# Varying a minibinder against a ligase D phosphoesterase domain

Let's begin with the surface the binder covered: a stretch of strands bearing leucines and an alanine, bordered by loops rich in lysine. It belongs to our target, a bacterial DNA ligase D 3'-phosphoesterase domain-containing protein.

Here is the target sequence: MARKPSCEDDVSRSRKPVFNVQKHHASHLHYDFRMEIGDVLKSWAIPKGPSMDPAVKRLALQVEDHDLGYADFEGVIEEGRYGAGPVLVWDTGWFEPVPGAAGGTAEAMLARGALAVILHGHRLKGRFSLFEMKGKPGQWLLVKQRDPEAEPDRDVTGDYTTSVLTGRTIEDLERAVAAGRLKTYHCSR

And here is the starting design, a helical minibinder of 84 residues: MSKKEKLEARIKFVLMVIFGTQFAKAPKEEVEKLLEEKLKEVKENRENWLEGLLDDDFDEDEVMELIKENLREMAEEFLEEKSQ

Modelled complex:
């Protein structure tokens, strides 16, 4: 009976919300930062990719929500206005609100346009701020806060080029397409 | 790809994400007016656009001209699409 059981049975181990970063090589390389909020993946495109350097502000462009199952997708997108091309999971993990931060829950912080979270990923760790620029709906900044996990001057997307799930590179996916052996994703059309 | 070509690809992506839906939904006869409005918005928000897109090897004025140039190209592409 239930159409939408926000409570799927089972895997609500600890109930920790997921974040991930998918590396997408369409007409240009970019990274999609996604956070599980309100039963969907809230999503931002980050043209320059995330950073662990507190001196760096990264433009994060809010895009359409994705279903939670998309978090593990790796493959090639065959059609779409935003570009066909390979996608891999560059980072994944869970997050929590920074204790005591204004807004309380991630849903409330998102509604205020300012999230303060702790990321527990393989590559992105520690405190991050994600906030919408005043007067610019959908245009956010992602900033690593200075804390013990911070990595000043580090080019984390240049240093890590592989999927944390499969060890593949974008080039590996491109070679699989060229060889005719690829896992494809396409709209049901 | 040259550094300029990489910057232009990033500019095109950002413009499509920020403005693309508005241009896609606009009636053909309103696209030029919309373009003028968005060119003004880019100019009036120079610092924010530069913060998101400026890379170390590029002059700020050069980046702003590339943004405007690519916005005009995007509008022309939508006009062509709507003329089919």
């Amino acid at each position: 009976m239930a159409r939408k059981p926000s409570c799927e049975d089972d895997v609500s181990r600890s109930r920790k919300p997921v974040f991930n970063v998918q590396k997408h090589h369409a007409s240009h390389l970019h990274y999609d930062f996604r956070m599980e909020i309100g039963d969907v993946l809230k999503s931002w495109a980050i043209p320059k990719g995330p950073s662990m350097d507190p001196a760096v502000k990264r433009l994060a462009l809010q895009v359409e929500d994705h279903d939670l199952g998309y978090a593990d997708f790796e493959g090639v997108i065959e059609e779409g206005r935003y570009g066909a091309g390979p996608v891999l999971v560059w980072d994944t993990g869970w997050f929590e609100p920074v204790p005591g931060a204004a807004g309380g829950t991630a849903e409330a912080m998102l509604a205020r346009g300012a999230l303060a979270v702790i990321l527990h990923g393989h590559r992105l760790k520690g405190r991050f701020s994600l906030f919408e620029m005043k007067g610019k709906p959908g245009q956010w900044l992602l900033v690593k806060q200075r804390d013990p996990e911070a990595e000043p001057d580090r080019d984390v997307t240049g240093d890590y080029t592989t999927s944390v799930l499969t060890g593949r590179t974008i080039e590996d996916l491109e070679r699989a397409v060229a060889a005719g052996r690829l896992k494809t994703y396409h709209c049901s059309r | 790809m040259s550094k300029k070509e990489k910057l232009e690809a990033r500019i095109k992506f950002v413009l499509m994400v920020i403005f693309g839906t508005q241009f896609a939904k606009a009636p053909k006869e309103e696209v030029e007016k919309l373009l003028e409005e968005k060119l003004k918005e880019v100019k009036e928000n120079r610092e924010n656009w530069l913060e998101g897109l400026l890379d170390d090897d590029f002059d700020e004025d050069e980046v702003m001209e590339l943004i405007k140039e690519n916005l005009r190209e995007m509008a022309e592409e939508f006009l062509e699409e709507k003329s089919q």

All structures were computed, and each change in binding reflects how a predictive model judged that variant's interface, with nothing measured. Each mutation was made on the best design so far, which I'll call the reference. Our first reference, the starting design, could not be placed on the target with confidence.

## F13V

The modeled complex suggested that F13V, in the binder's first helix, loosened binding relative to the reference. Valine offers less surface than phenylalanine, but neither design had a reliable placement, so I can't point to a lost contact.

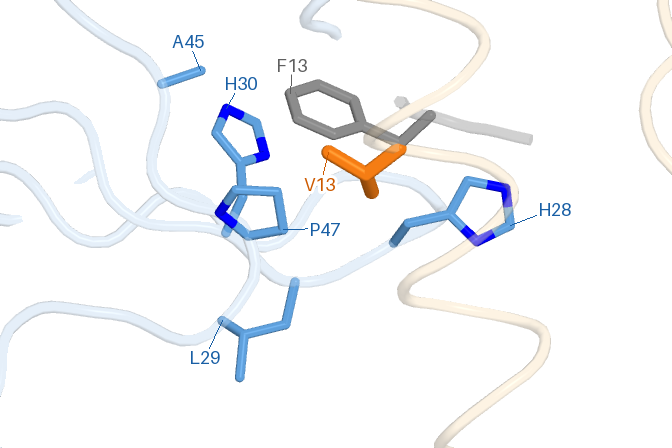
F13V near target H28, H30, A45 and P47, with the old side chain gray, the new one orange and target residues blue. Here and below, any dashes link polar atoms that lie close in one sampled model; the text follows the consensus of the predictions, so the two can differ.

## E51D

Introduced into the reference, E51D produced no net change in predicted binding. It shortened a side chain on the second helix while keeping its negative charge, and the binder's position remained uncertain. The starting design stayed our reference.

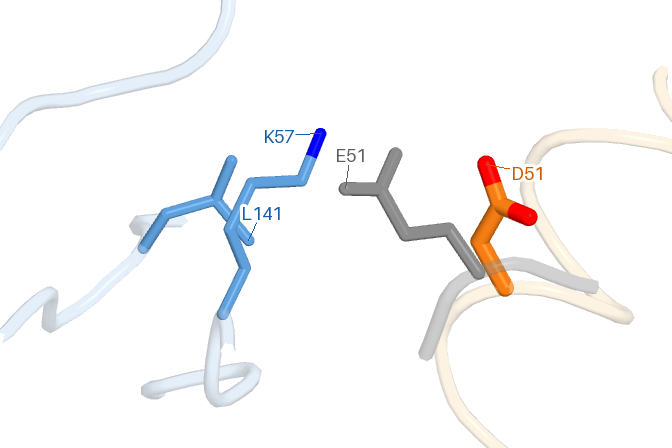
E51D beside target K57 and L141.

## E51I

The E51I variant was predicted to be a far better binder than the reference. The binder now docked confidently, with its I51 against target K57.

You might have expected glutamate to suit a lysine. But lysine also has a long hydrocarbon stem, and since aspartate had not helped, I'd infer that this spot preferred a nonpolar partner. E51I was carried forward.

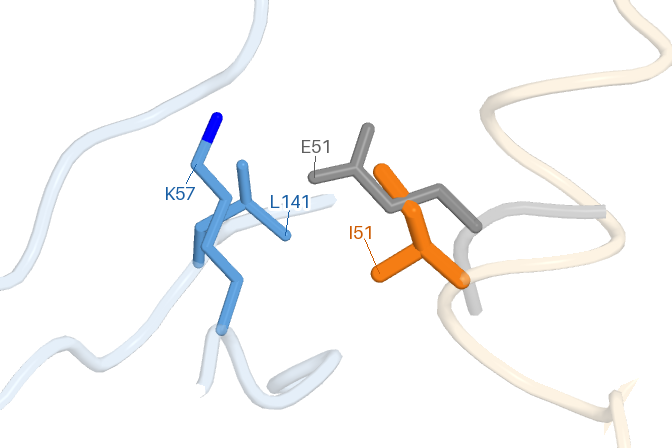
E51I beside target K57 and L141.

## V14L

With V14L, the binder was a much weaker predicted hit than the reference. Binder V14 had rested against target P47 and L61, whereas with leucine no dependable arrangement emerged. Both residues are hydrophobic, so the longer, differently branched leucine probably did not fit.

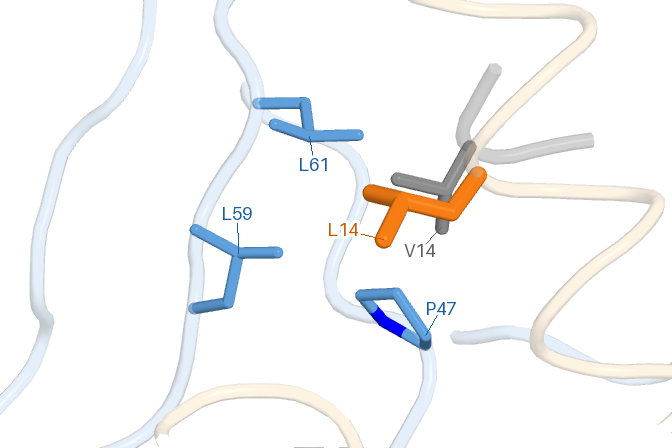
V14L among target P47, L59 and L61.

## E81Q

Modeling suggested that E81Q left binding about where the reference had it. Neither glutamate nor glutamine made a consistent target contact from this third-helix position, which may be why the charge mattered little. The mutation was not kept.

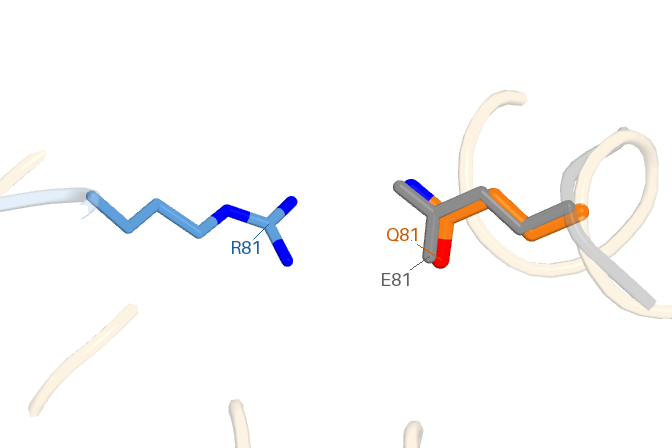
The binder's E81Q shown with the target's R81.

## F13A

Placed in the reference, F13A produced a large loss in predicted binding. The ring of binder F13 had lain against target H28, H30, A45 and Y82. With only a methyl group left, the binder could no longer be positioned reliably, suggesting that the ring served as an anchor.

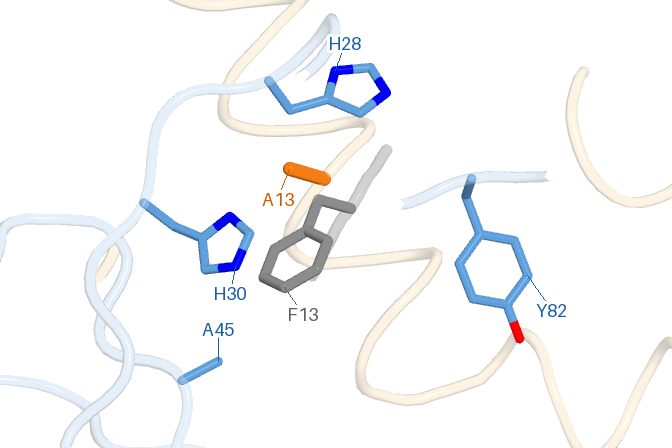
F13A with target H28, H30, A45 and Y82.

## N48M

The N48M variant was computed to bind better than the reference. On the binder's second helix, N48 had touched target M133; methionine kept that contact and also reached target L59. A flexible, nonpolar chain plausibly suited those greasy neighbors. Elsewhere, binder R10 gained a hydrogen bond to the backbone of target P47. The reference became N48M/E51I.

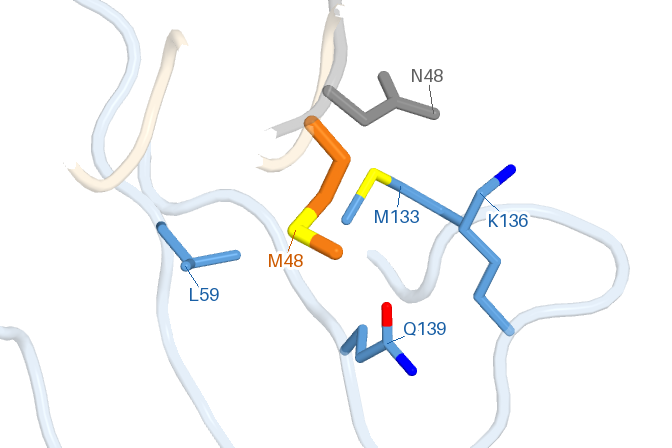
N48M with target L59, M133, K136 and Q139.

## L53R

The binder carrying L53R came out as a far weaker hit than the reference in the prediction. Both side chains only grazed target K48, but arginine brought a positive charge near that lysine, and repulsion may have shifted the binder.

Binder L54 lost its backbone hydrogen bond to target K48, while binder R10 lost its contact with target H28 and its hydrogen bond to target P47. New contacts from binder F13 and V14, to target P47 and L59 respectively, apparently did not compensate.

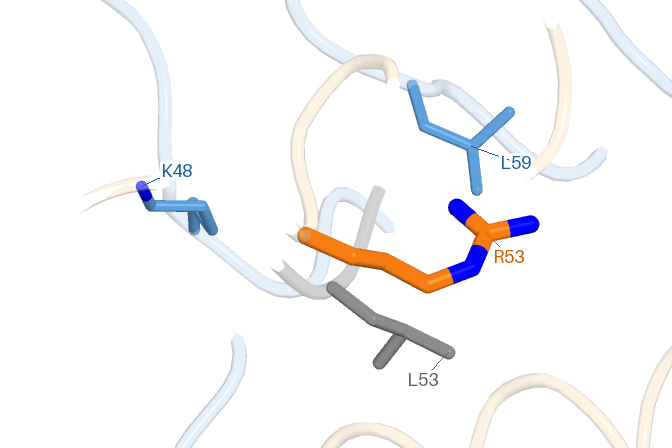
L53R near target K48 and L59.

## F13L

The modeled complex indicated that F13L loosened binding sharply against the reference. Where phenylalanine had met target H28, H30, A45 and Y82, leucine retained only H30, although binder A9 settled against target H28. Being hydrophobic was seemingly not enough without the broad, flat ring.

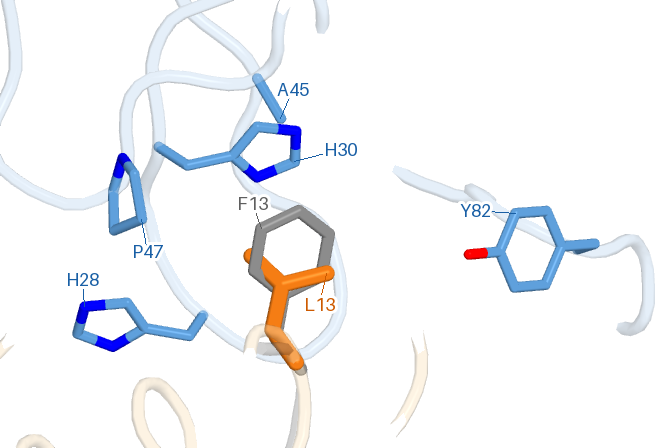
F13L with target H28, H30, A45, P47 and Y82.

## A9M

Added to the reference, A9M brought no net change in expected binding. Alanine, on the first helix, had brushed target S27 and H28, and methionine made fuller contact with S27. Covering a small polar loop residue probably offered little, and alanine stayed.

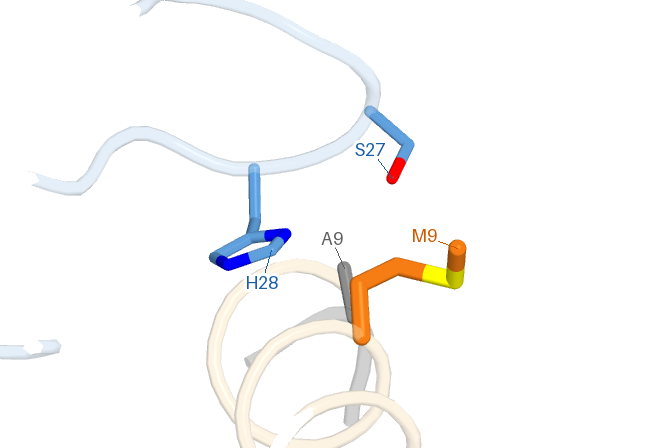
A9M beside target S27 and H28.

## F13N

The F13N variant was a far worse predicted binder than the reference. Of the ring's target partners, asparagine held only H28. An amide can hydrogen-bond to histidine, but no such bond appeared, and lost packing again seemed the likely cost.

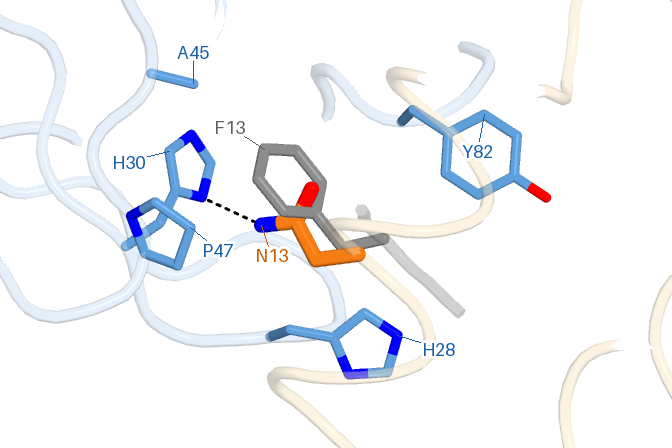
F13N with target H28, H30, A45, P47 and Y82.

## R10S

With R10S, the modeled binder was a hit comparable to the reference. Binder R10 had leaned on target H28 and P47 and hydrogen-bonded to the latter's backbone; serine merely skimmed H28. Those losses would have suggested a penalty, so the contacts did not explain the result. Arginine was retained.

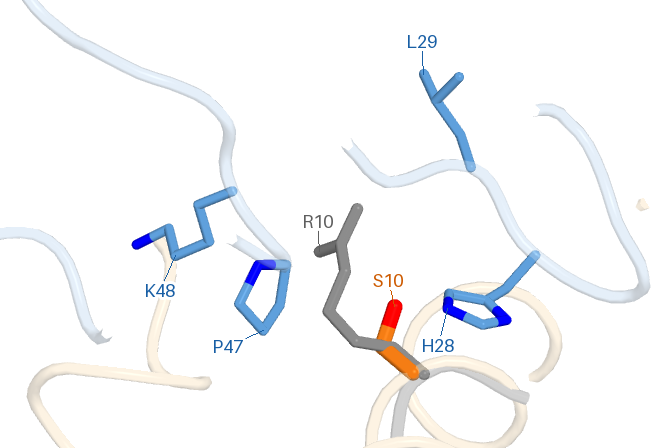
R10S near target H28, L29, P47 and K48.

## L53V

The model suggested that L53V tightened binding compared with the reference. At the end of the second helix, valine scarcely reached target K48, just like leucine. The changes lay elsewhere: binder F13 gained contact with target P47, while binder R10 lost its hydrogen bond there. Perhaps the smaller side chain let the binder seat differently. L53V joined the reference.

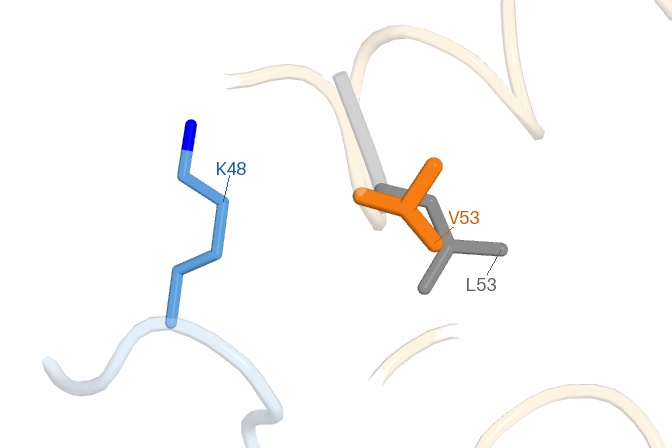
L53V beside target K48.

## G52I

Introduced into that reference, G52I caused a large drop in computed binding. Binder G52 had sat at the fringe of target P47, K48 and L59, and isoleucine kept only a faint touch on K48. Meanwhile, binder M48 came away from target L59, and binder I51 from target K57. My reading is that the added bulk propped the second helix off the surface.

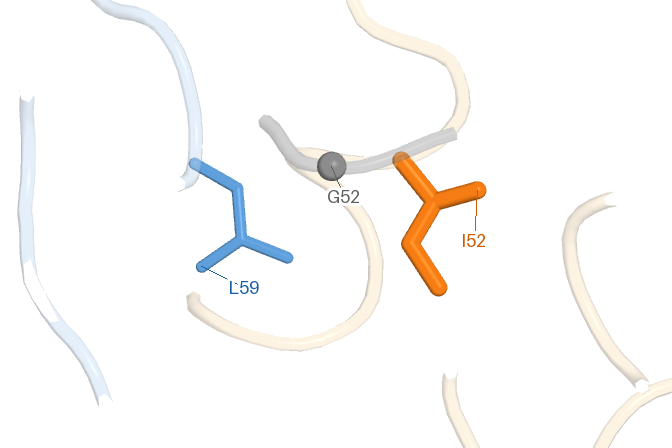
G52I beside target L59.

## L54A

The L54A variant was predicted to be about as good a binder as the reference. This binder loop residue hydrogen-bonded to target K48 through its backbone, and alanine did the same, which presumably made the side chain dispensable. The reference stood.

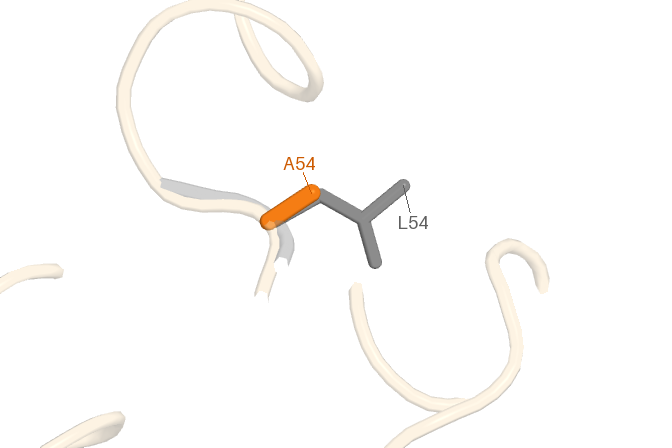
L54A on the binder, with no target residue near enough to draw.

## N48M/E51I/L53V

The best design overall carried N48M/E51I/L53V and ranked far above the start, with a confidently predicted interface.

Here is its sequence: MSKKEKLEARIKFVLMVIFGTQFAKAPKEEVEKLLEEKLKEVKENREMWLIGVLDDDFDEDEVMELIKENLREMAEEFLEEKSQ

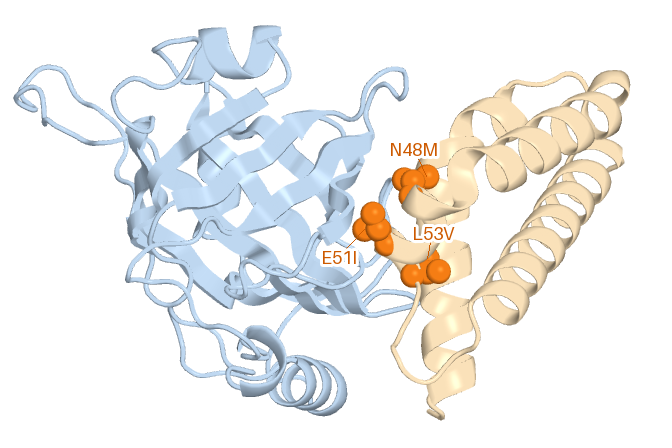
The whole complex, with the target pale blue, the binder pale orange and the N48M/E51I/L53V side chains as orange spheres.

So what did this target want? On the binder's first helix, the predictions favored an aromatic F13 against target H28, H30, A45 and P47, and a compact V14 against target P47 and L61. Binder V17 and I18 also covered target L61, though neither was varied.

On the second helix, they favored nonpolar side chains: a flexible M48 on target L59 and M133, and a branched I51 on target K57 and L141, followed by a tiny G52 and a modest V53. Hydrogen bonds joined the untested binder N45 to target K136, and the backbone of binder L54 to target K48.

As for what to avoid in the binder, the predictions argued against giving up the ring at 13, leucine at 14, an acid at 51, bulk at 52 and a long, positively charged side chain at 53.